The starting design is a 67-residue helical minibinder that lays its first helix along a helix of its target, the acetyltransferase YpeA. All structures and binding effects described here are predicted by computer, and none is an experimental finding.

Target sequence: MDDLRIRAAGPADLDAVLAFWKVAAEGVSISDDRDGVAGLVARDPGALLLAESAGGGLAGTVIAGFDGWRCHLYRLAVHPELRRRGVGTALLAAAEERFVRLGGRRADAMVLDRNTAAHPAWRAAGYAPERQWSRWVRPLAP

Starting binder sequence: QEVVTMSTPELILFLLTRALEALLERAKRQGKSEEERRAIFKAYVDRYAKYFSPEVRKELEKELFAQ

Folding the sequences together gives this model.
């Protein structure tokens, strides 16, 4: 399990990715966002990145979203049995490579405050919280 | 397309190096001096020091700033 590859997801990968998120994403329900992810892949074919083991199994994901102005990380998830093997670091490196290539100047991620176990890993990757802002939201559809 | 499989540490270093190359190319297009681009190089490899051994840093610096 030491060999890894990273590639962009296509439409054929969506079912596998959604199933993967059910076992790998912590504290988040992701099954209810299928249409959004399909739309993302259709509009931005390079944004959803998959890490695959040499055996072909899905080891992790990240969405490296670039909206033309800002860089946003979503759905960074690593298979529970493959954690602490550098999969997450490889995915972040791939996202950063993509963001820099597209002209990005900084990347952000939404990290749950109560998910304190994840905070040291984000800091080791060079991220820091910005406490002067809060996210204000409004639903646009029922 | 041909897919290249690497060990995880090799893949991380490869991807970090590609990002660094892209940063330096962007800096060059922005008109930054060699001194400024070397500062970007140093800041980046220091940030990712876990993956850039002193030997790798030295060879990469030679390659990226060669005439």

The binder's opening loop runs beside a target strand, with a backbone hydrogen bond between binder Met6 and target Leu4. Its first helix then crosses the target's Gly86, Ala90, Ala93, Glu97 and Val100, while its second helix reaches the target's Glu96. Each variant is made from, and compared with, the best design so far.

## Variant 1

Problem: Does L15S/A22Y reduce predicted binding to the target?

Solution: No, it increases it, and both mutations are kept. In the first helix, Ser15 retains leucine's contact with the target's Ala93 but gives up Ala94. Ala22 reached only the target's Val100, whereas Tyr22 also lies against Glu97 and Arg101. The binder's Arg26 gains a hydrogen bond to the target backbone at Val100. The broad ring plausibly helps by covering more surface, though neither mutation is tested alone.

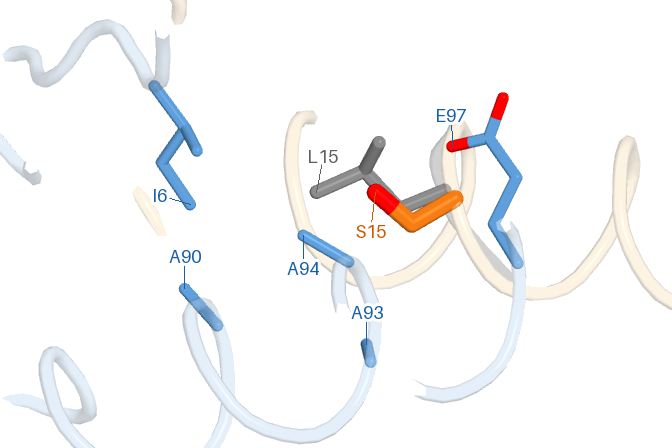
L15S near the target's Ala93 and Ala94, with the old side chain gray, the new one orange and target residues blue. Dashes in these pictures mark polar contacts in a single prediction; some don't hold up in repeat predictions, and the text doesn't count them.

## Variant 2

Problem: What is your verdict on L11I/I12F: a help, a hindrance, or neither for predicted binding?

Solution: A major hindrance, with no reliable bound position emerging. Early in the first helix, Leu11 rested against the target's Leu4 and Ile6, and Ile12 against Thr89 and Ala90. Both replacements are hydrophobic, so shape may be the trouble: isoleucine branches closer to the backbone than leucine, and phenylalanine needs more room.

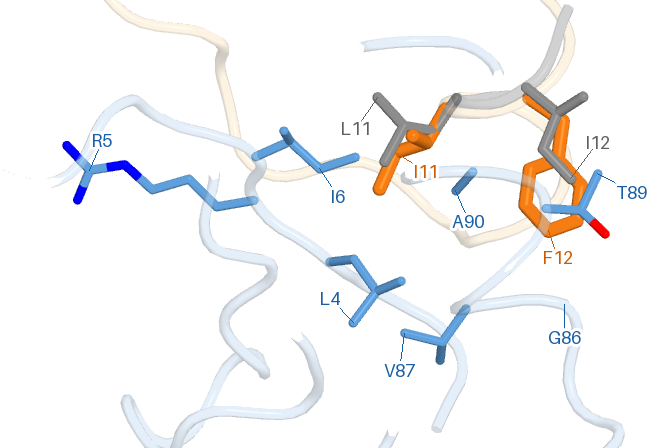
L11I/I12F beside the target's Leu4, Ile6, Thr89 and Ala90.

## Variant 3

Problem: If the binder carried S7P/L11M, would its predicted binding get stronger?

Solution: No, it would weaken sharply, leaving its placement uncertain. Ser7, just before the first helix, made a backbone hydrogen bond to the target's Asp3. Proline lacks an amide hydrogen and stiffens the chain, which could upset this loop. Methionine also replaces Leu11 against the target's Leu4 and Ile6, so this result cannot assign blame.

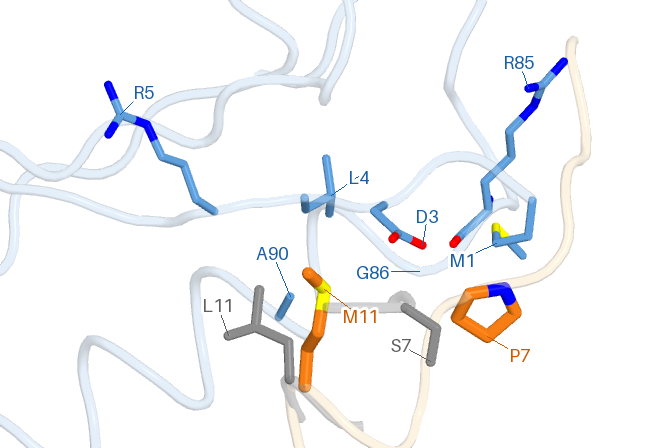
S7P/L11M laid onto the earlier design's pose, near the target's Asp3 and Leu4.

## Variant 4

Problem: Does T8I/Y48K reduce binding in the prediction?

Solution: No, it improves it, and both mutations carry forward. At the start of the first helix, Ile8 keeps threonine's contacts with the target's Leu4 and Gly86, dropping Met1. A fully nonpolar side chain may suit that spot better. In the second helix, Tyr48 touched and hydrogen-bonded to the target's Glu96, and the positively charged Lys48 forms a salt bridge with it instead. Either change could supply the gain.

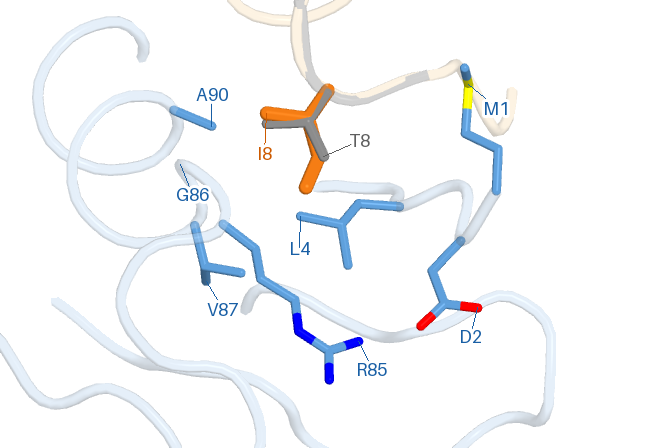
T8I beside the target's Leu4 and Gly86.

## Variant 5

Problem: Is S7T/A19R predicted to be a help, a hindrance, or neither?

Solution: A serious hindrance, and no dependable complex is found. Ser7 only grazed the target's Asp3, but Ala19, midway along the first helix, nestled against the target's Glu96, Glu97 and Val100. Although arginine complements glutamate in charge, it may be too large for this space. The branched Thr7 could also contribute.

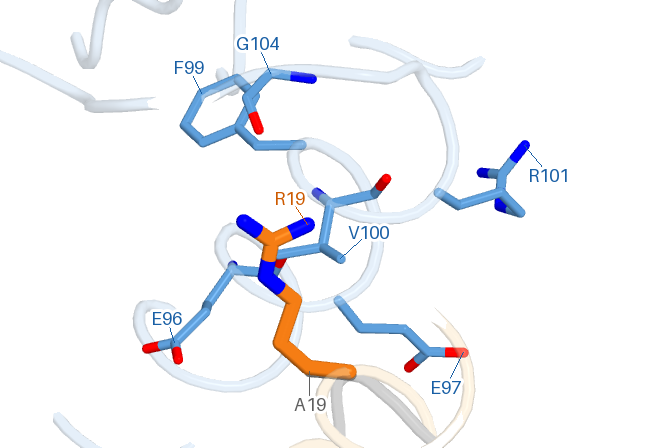
A19R laid onto the earlier design's pose, among the target's Glu96, Glu97 and Val100.

## Variant 6

Problem: With L11Y/L23A, would the binder be expected to hold more tightly?

Solution: No, predicted binding would weaken instead. Tyr11 keeps the target's Ile6 but trades Leu4 for Ala94, and Ala23 scarcely reaches the target's Val100, which leucine covered. The binder's Ser15 gains hydrogen bonds, while its Arg26 loses those to the target backbone at Val100 and Gly104. The new polar contacts seem not to repay the losses toward both ends of the helix.

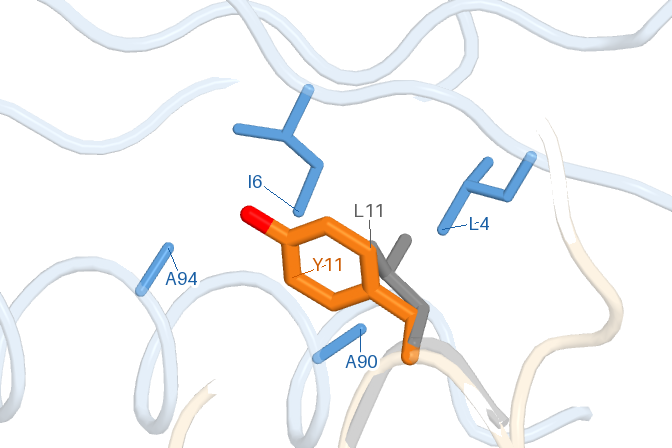
L11Y among the target's Leu4, Ile6, Ala90 and Ala94.

## Variant 7

Problem: Does V3G/E63A lower the computed binding?

Solution: No, it raises it, and this variant becomes the best design so far. In the opening loop, Gly3 only brushes the target's Arg5 and Ile6, as valine did. Position 63, in the third helix, has no lasting contact with the target before or after. The contacts do not explain this gain.

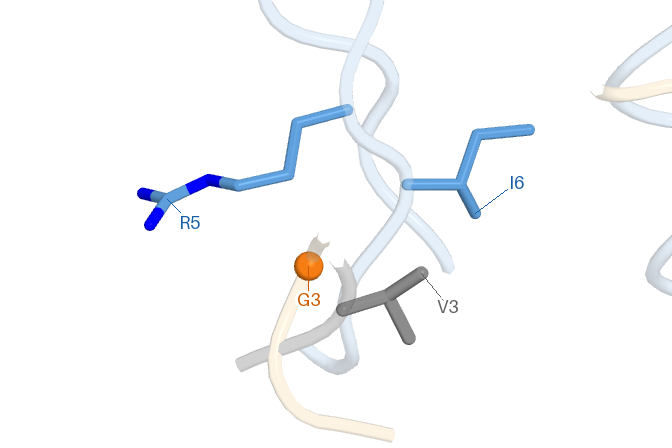
V3G near the target's Arg5 and Ile6.

## Variant 8

Problem: How would you judge M6I/Y22K for predicted binding: help, hindrance, or neither?

Solution: A large hindrance, with the binder's position left unresolved. Met6 paired its backbone with the target's Leu4. Isoleucine could make the same bond, although its branching might alter the loop. Lys22 removes the ring that covered the target's Glu97, Val100 and Arg101, and puts a positive charge near that arginine. Either mutation may be responsible.

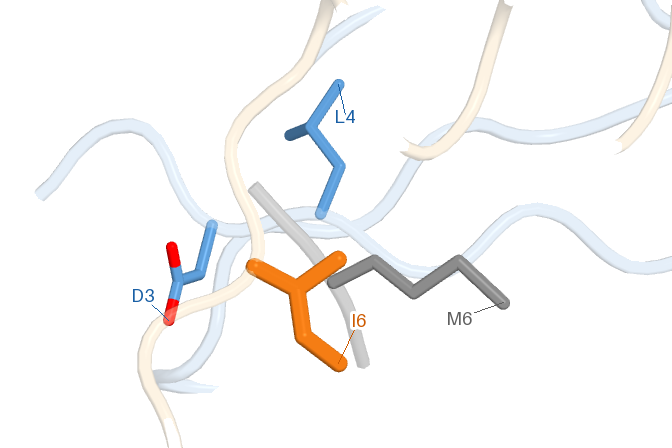
M6I laid onto the earlier design's pose, beside the target's Asp3 and Leu4.

## Variant 9

Problem: If the binder carried V4W/I8A, would its modelled binding strengthen?

Solution: No, it would get weaker. In the loop, Trp4 leans on the target's Arg5, which valine hardly reached. However, Ile8 touched the target's Leu4, Arg85 and Gly86, and Ala8 retains only Gly86. The binder's Tyr22 also slips off the target's Glu97. Lost nonpolar bulk at position 8 is a plausible cause.

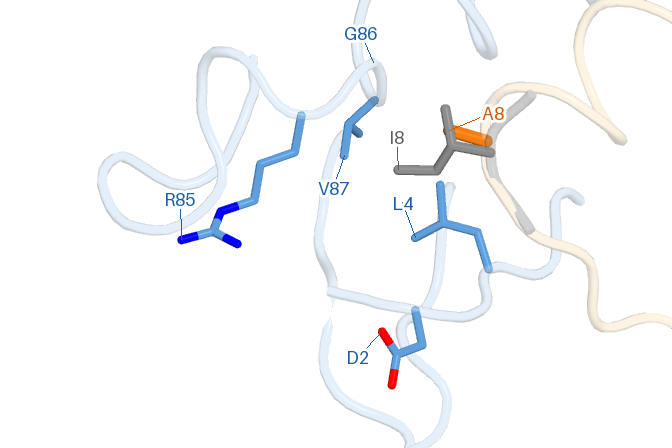
I8A near the target's Leu4, Arg85 and Gly86.

## Variant 10

Problem: Does S15K/R18P reduce predicted binding?

Solution: Yes, greatly, and no trustworthy bound arrangement remains. Ser15 sat against the target's Ala93, and Arg18 formed a salt bridge with the target's Glu97. Proline removes that charge and tends to break a helix when placed in its middle. The long, charged Lys15 may also be ill suited to the alanine surface opposite.

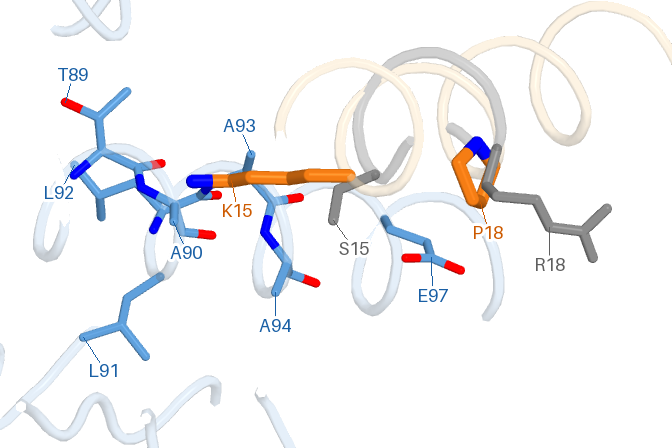
S15K/R18P laid onto the earlier design's pose, facing the target's Ala93, Ala94 and Glu97.

## Variant 11

Problem: What is your verdict on S7H/L11M: does it help predicted binding, hinder it, or neither?

Solution: Neither, really, so it is not adopted. His7 touches the target's Met1 and hydrogen-bonds to Asp3, while Met11 keeps leucine's contacts with the target's Leu4 and Ile6 and adds Arg5. The binder's Ile8 loses the target's Arg85. Methionine's tolerance here points to proline as the trouble in S7P/L11M, although the rest of the binder has changed since.

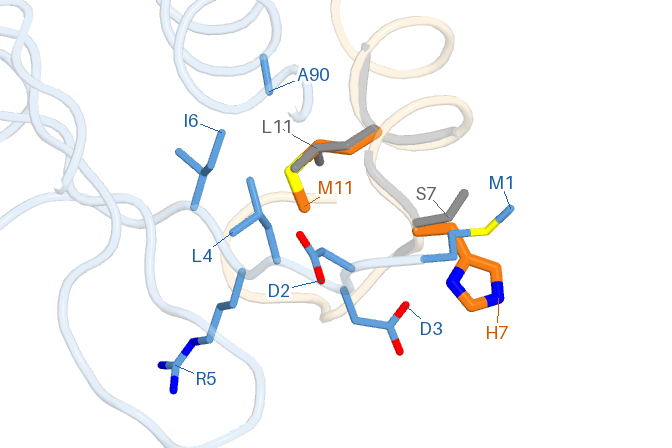
S7H/L11M beside the target's Met1, Asp3, Leu4, Arg5 and Ile6.

## Variant 12

Problem: Would V4Y/I8D make the predicted binding stronger?

Solution: No, it would be far weaker, with no convincing placement on the target. Val4 had only glancing contact with the target's Leu4 and Arg5, whereas Ile8 was tucked against Leu4, Arg85 and Gly86. Even with an arginine nearby, aspartate would probably pay heavily for shedding water there. Tyr4 may share the blame.

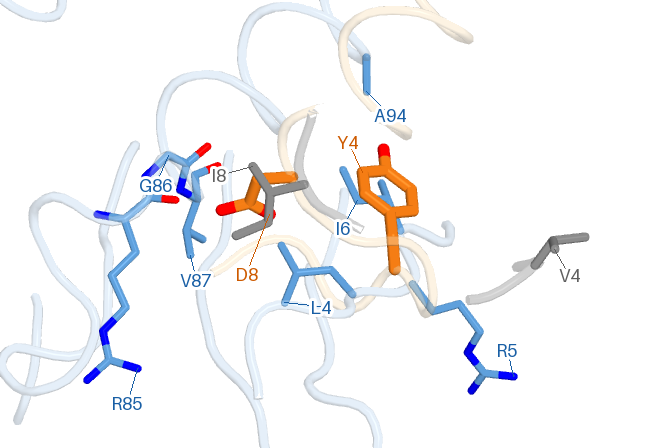
V4Y/I8D laid onto the earlier design's pose, near the target's Leu4, Arg5, Arg85 and Gly86.

## Variant 13

Problem: Is T5F/A19L expected to reduce binding?

Solution: Yes, by a wide margin. In the loop, Phe5 keeps threonine's contacts with the target's Asp3 and Leu4 and extends to Arg5, Ser53 and Ala54. Yet Leu19 loses the target's Glu96, and the binder's Leu16, Tyr22 and Arg26 lose contacts with the target's Ala93, Glu97 and Val100, respectively. As with A19R, this suggests that bulk at position 19 pries the helices apart, though neither mutation is isolated.

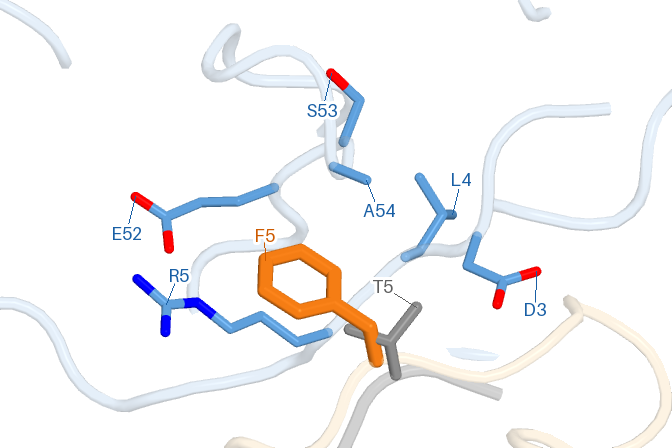
T5F among the target's Asp3, Leu4, Arg5, Ser53 and Ala54.

## Variant 14

Problem: For computed binding, is Y44F/K48I a help, a hindrance, or neither?

Solution: A severe hindrance. From the second helix, Tyr44 hydrogen-bonded to the target's Glu96 and Lys48 formed a salt bridge with it. Phenylalanine lacks the hydroxyl, isoleucine lacks the charge, and neither stays in contact with the target. The binder's Leu11 picks up the target's Ala90, but leaving the glutamate without these polar partners appears to cost much more.

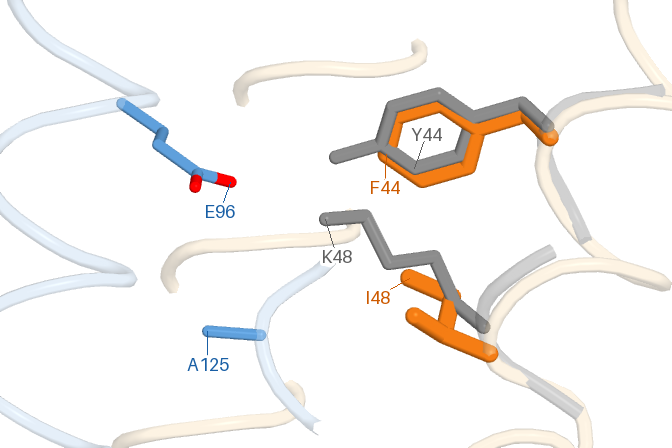
Y44F/K48I near the target's Glu96 and Ala125.

## Variant 15

Problem: If the binder carried V4I/Y22N, would its predicted hold get stronger?

Solution: No, it would weaken greatly. Ile4 now touches the target's Ala94, away from the strand that valine skimmed, hinting that the loop has moved. The short Asn22 keeps none of tyrosine's contacts, and the binder's Ala19 loses the target's Glu96 and Glu97. Without the ring, this part of the helix may sit less securely.

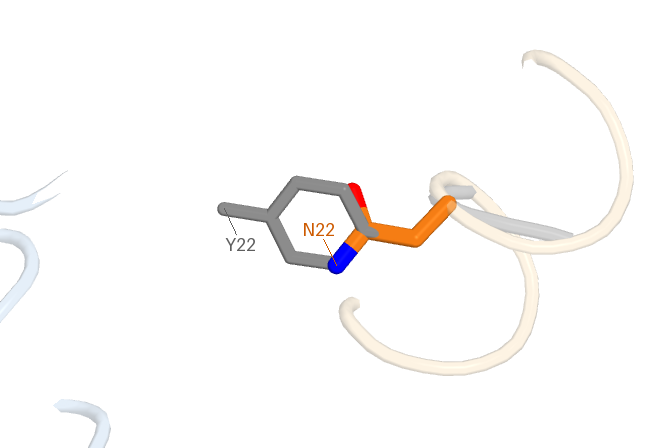
Y22N with the old binder laid onto the new pose, where no target residue is close enough to be drawn.

## Variant 16

Problem: Does V4T/Y22D reduce the modelled binding?

Solution: Yes, it reduces it. Thr4 skims the target's Leu4 and Arg5 just as valine did. Asp22 still touches the target's Val100 and Arg101, but brings a negative charge close to Glu97. Repulsion and the missing ring are reasonable suspects, although the contacts do not fully explain why this variant suffers less than V4I/Y22N.

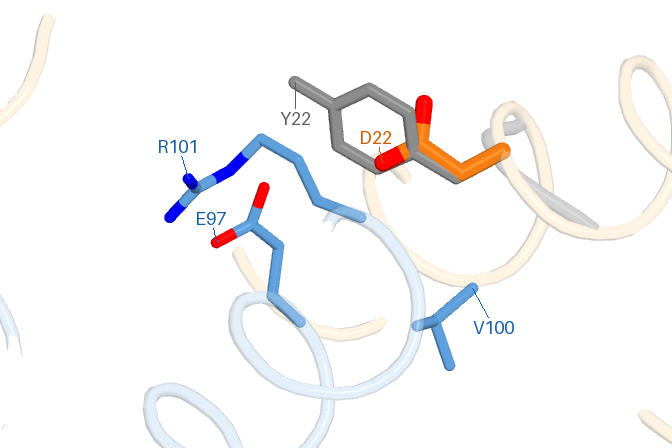
Y22D beside the target's Glu97, Val100 and Arg101.

## Variant 17

Problem: Your verdict on Y22R/L23M: a predicted help, a hindrance, or neither?

Solution: A substantial hindrance. Arg22 forms a salt bridge with the target's Glu97, but lies against the like-charged Arg101 and loses Val100. Met23 touches the target's Val100 as leucine did. The binder's Ala19 loses the target's Glu96, and its Arg26 swaps a hydrogen bond to the target backbone at Val100 for one at Gly103. With opposite charges side by side on the target, a charge of either sign at position 22 seems to meet repulsion.

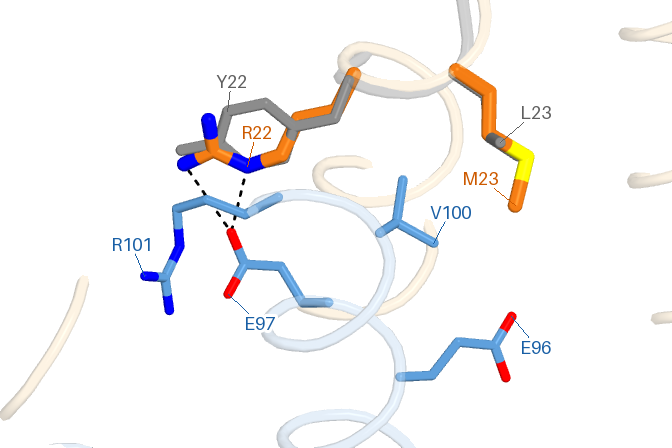
Y22R/L23M facing the target's Glu96, Glu97, Val100 and Arg101.

## The final design

The best design overall is variant 7, which carries V3G/T8I/L15S/A22Y/Y48K/E63A. It is predicted to bind far better than the start, and its interface is modelled with confidence.

Final binder sequence: QEGVTMSIPELILFSLTRALEYLLERAKRQGKSEEERRAIFKAYVDRKAKYFSPEVRKELEKALFAQ

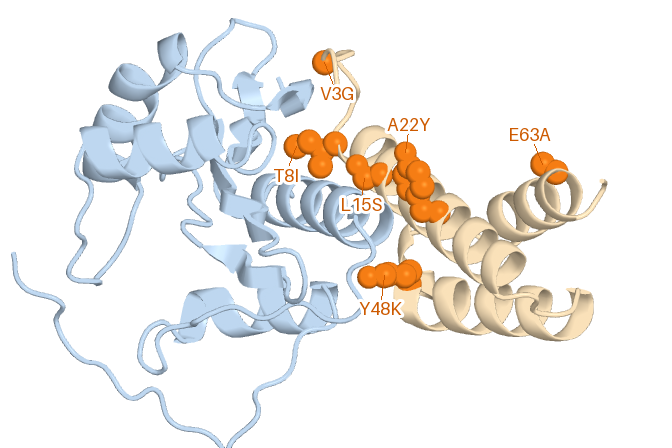
The whole final complex, with the target pale blue, the binder pale orange and side chains that differ from the start shown as orange spheres.

## What the target wants

Because mutations came in pairs, preferences at single positions are inferences. Near the target's Leu4, Ile6, Gly86 and Ala90, the predictions favor backbone pairing through binder residue 6, followed by well-fitted aliphatic side chains: Ile8, Leu11 (or methionine) and Ile12. Farther along the helix, they favor small residues at binder positions 15 and 19, with Arg18 meeting the target's Glu97.

Around the target's Val100, they favor a broad, uncharged ring at binder position 22, leucine at 23, and Arg26 hydrogen-bonding to the target backbone. The target's Glu96 is best served by polar partners such as the binder's Tyr44 and Lys48.

The predictions argue against proline at binder positions 7 and 18, a tiny or acidic residue at 8, aromatic rings at 11 and 12, bulk at 19, charged or short side chains at 22, and purely nonpolar residues at both 44 and 48. Extra contacts from the opening loop do not appear to make up for a poorly seated first helix.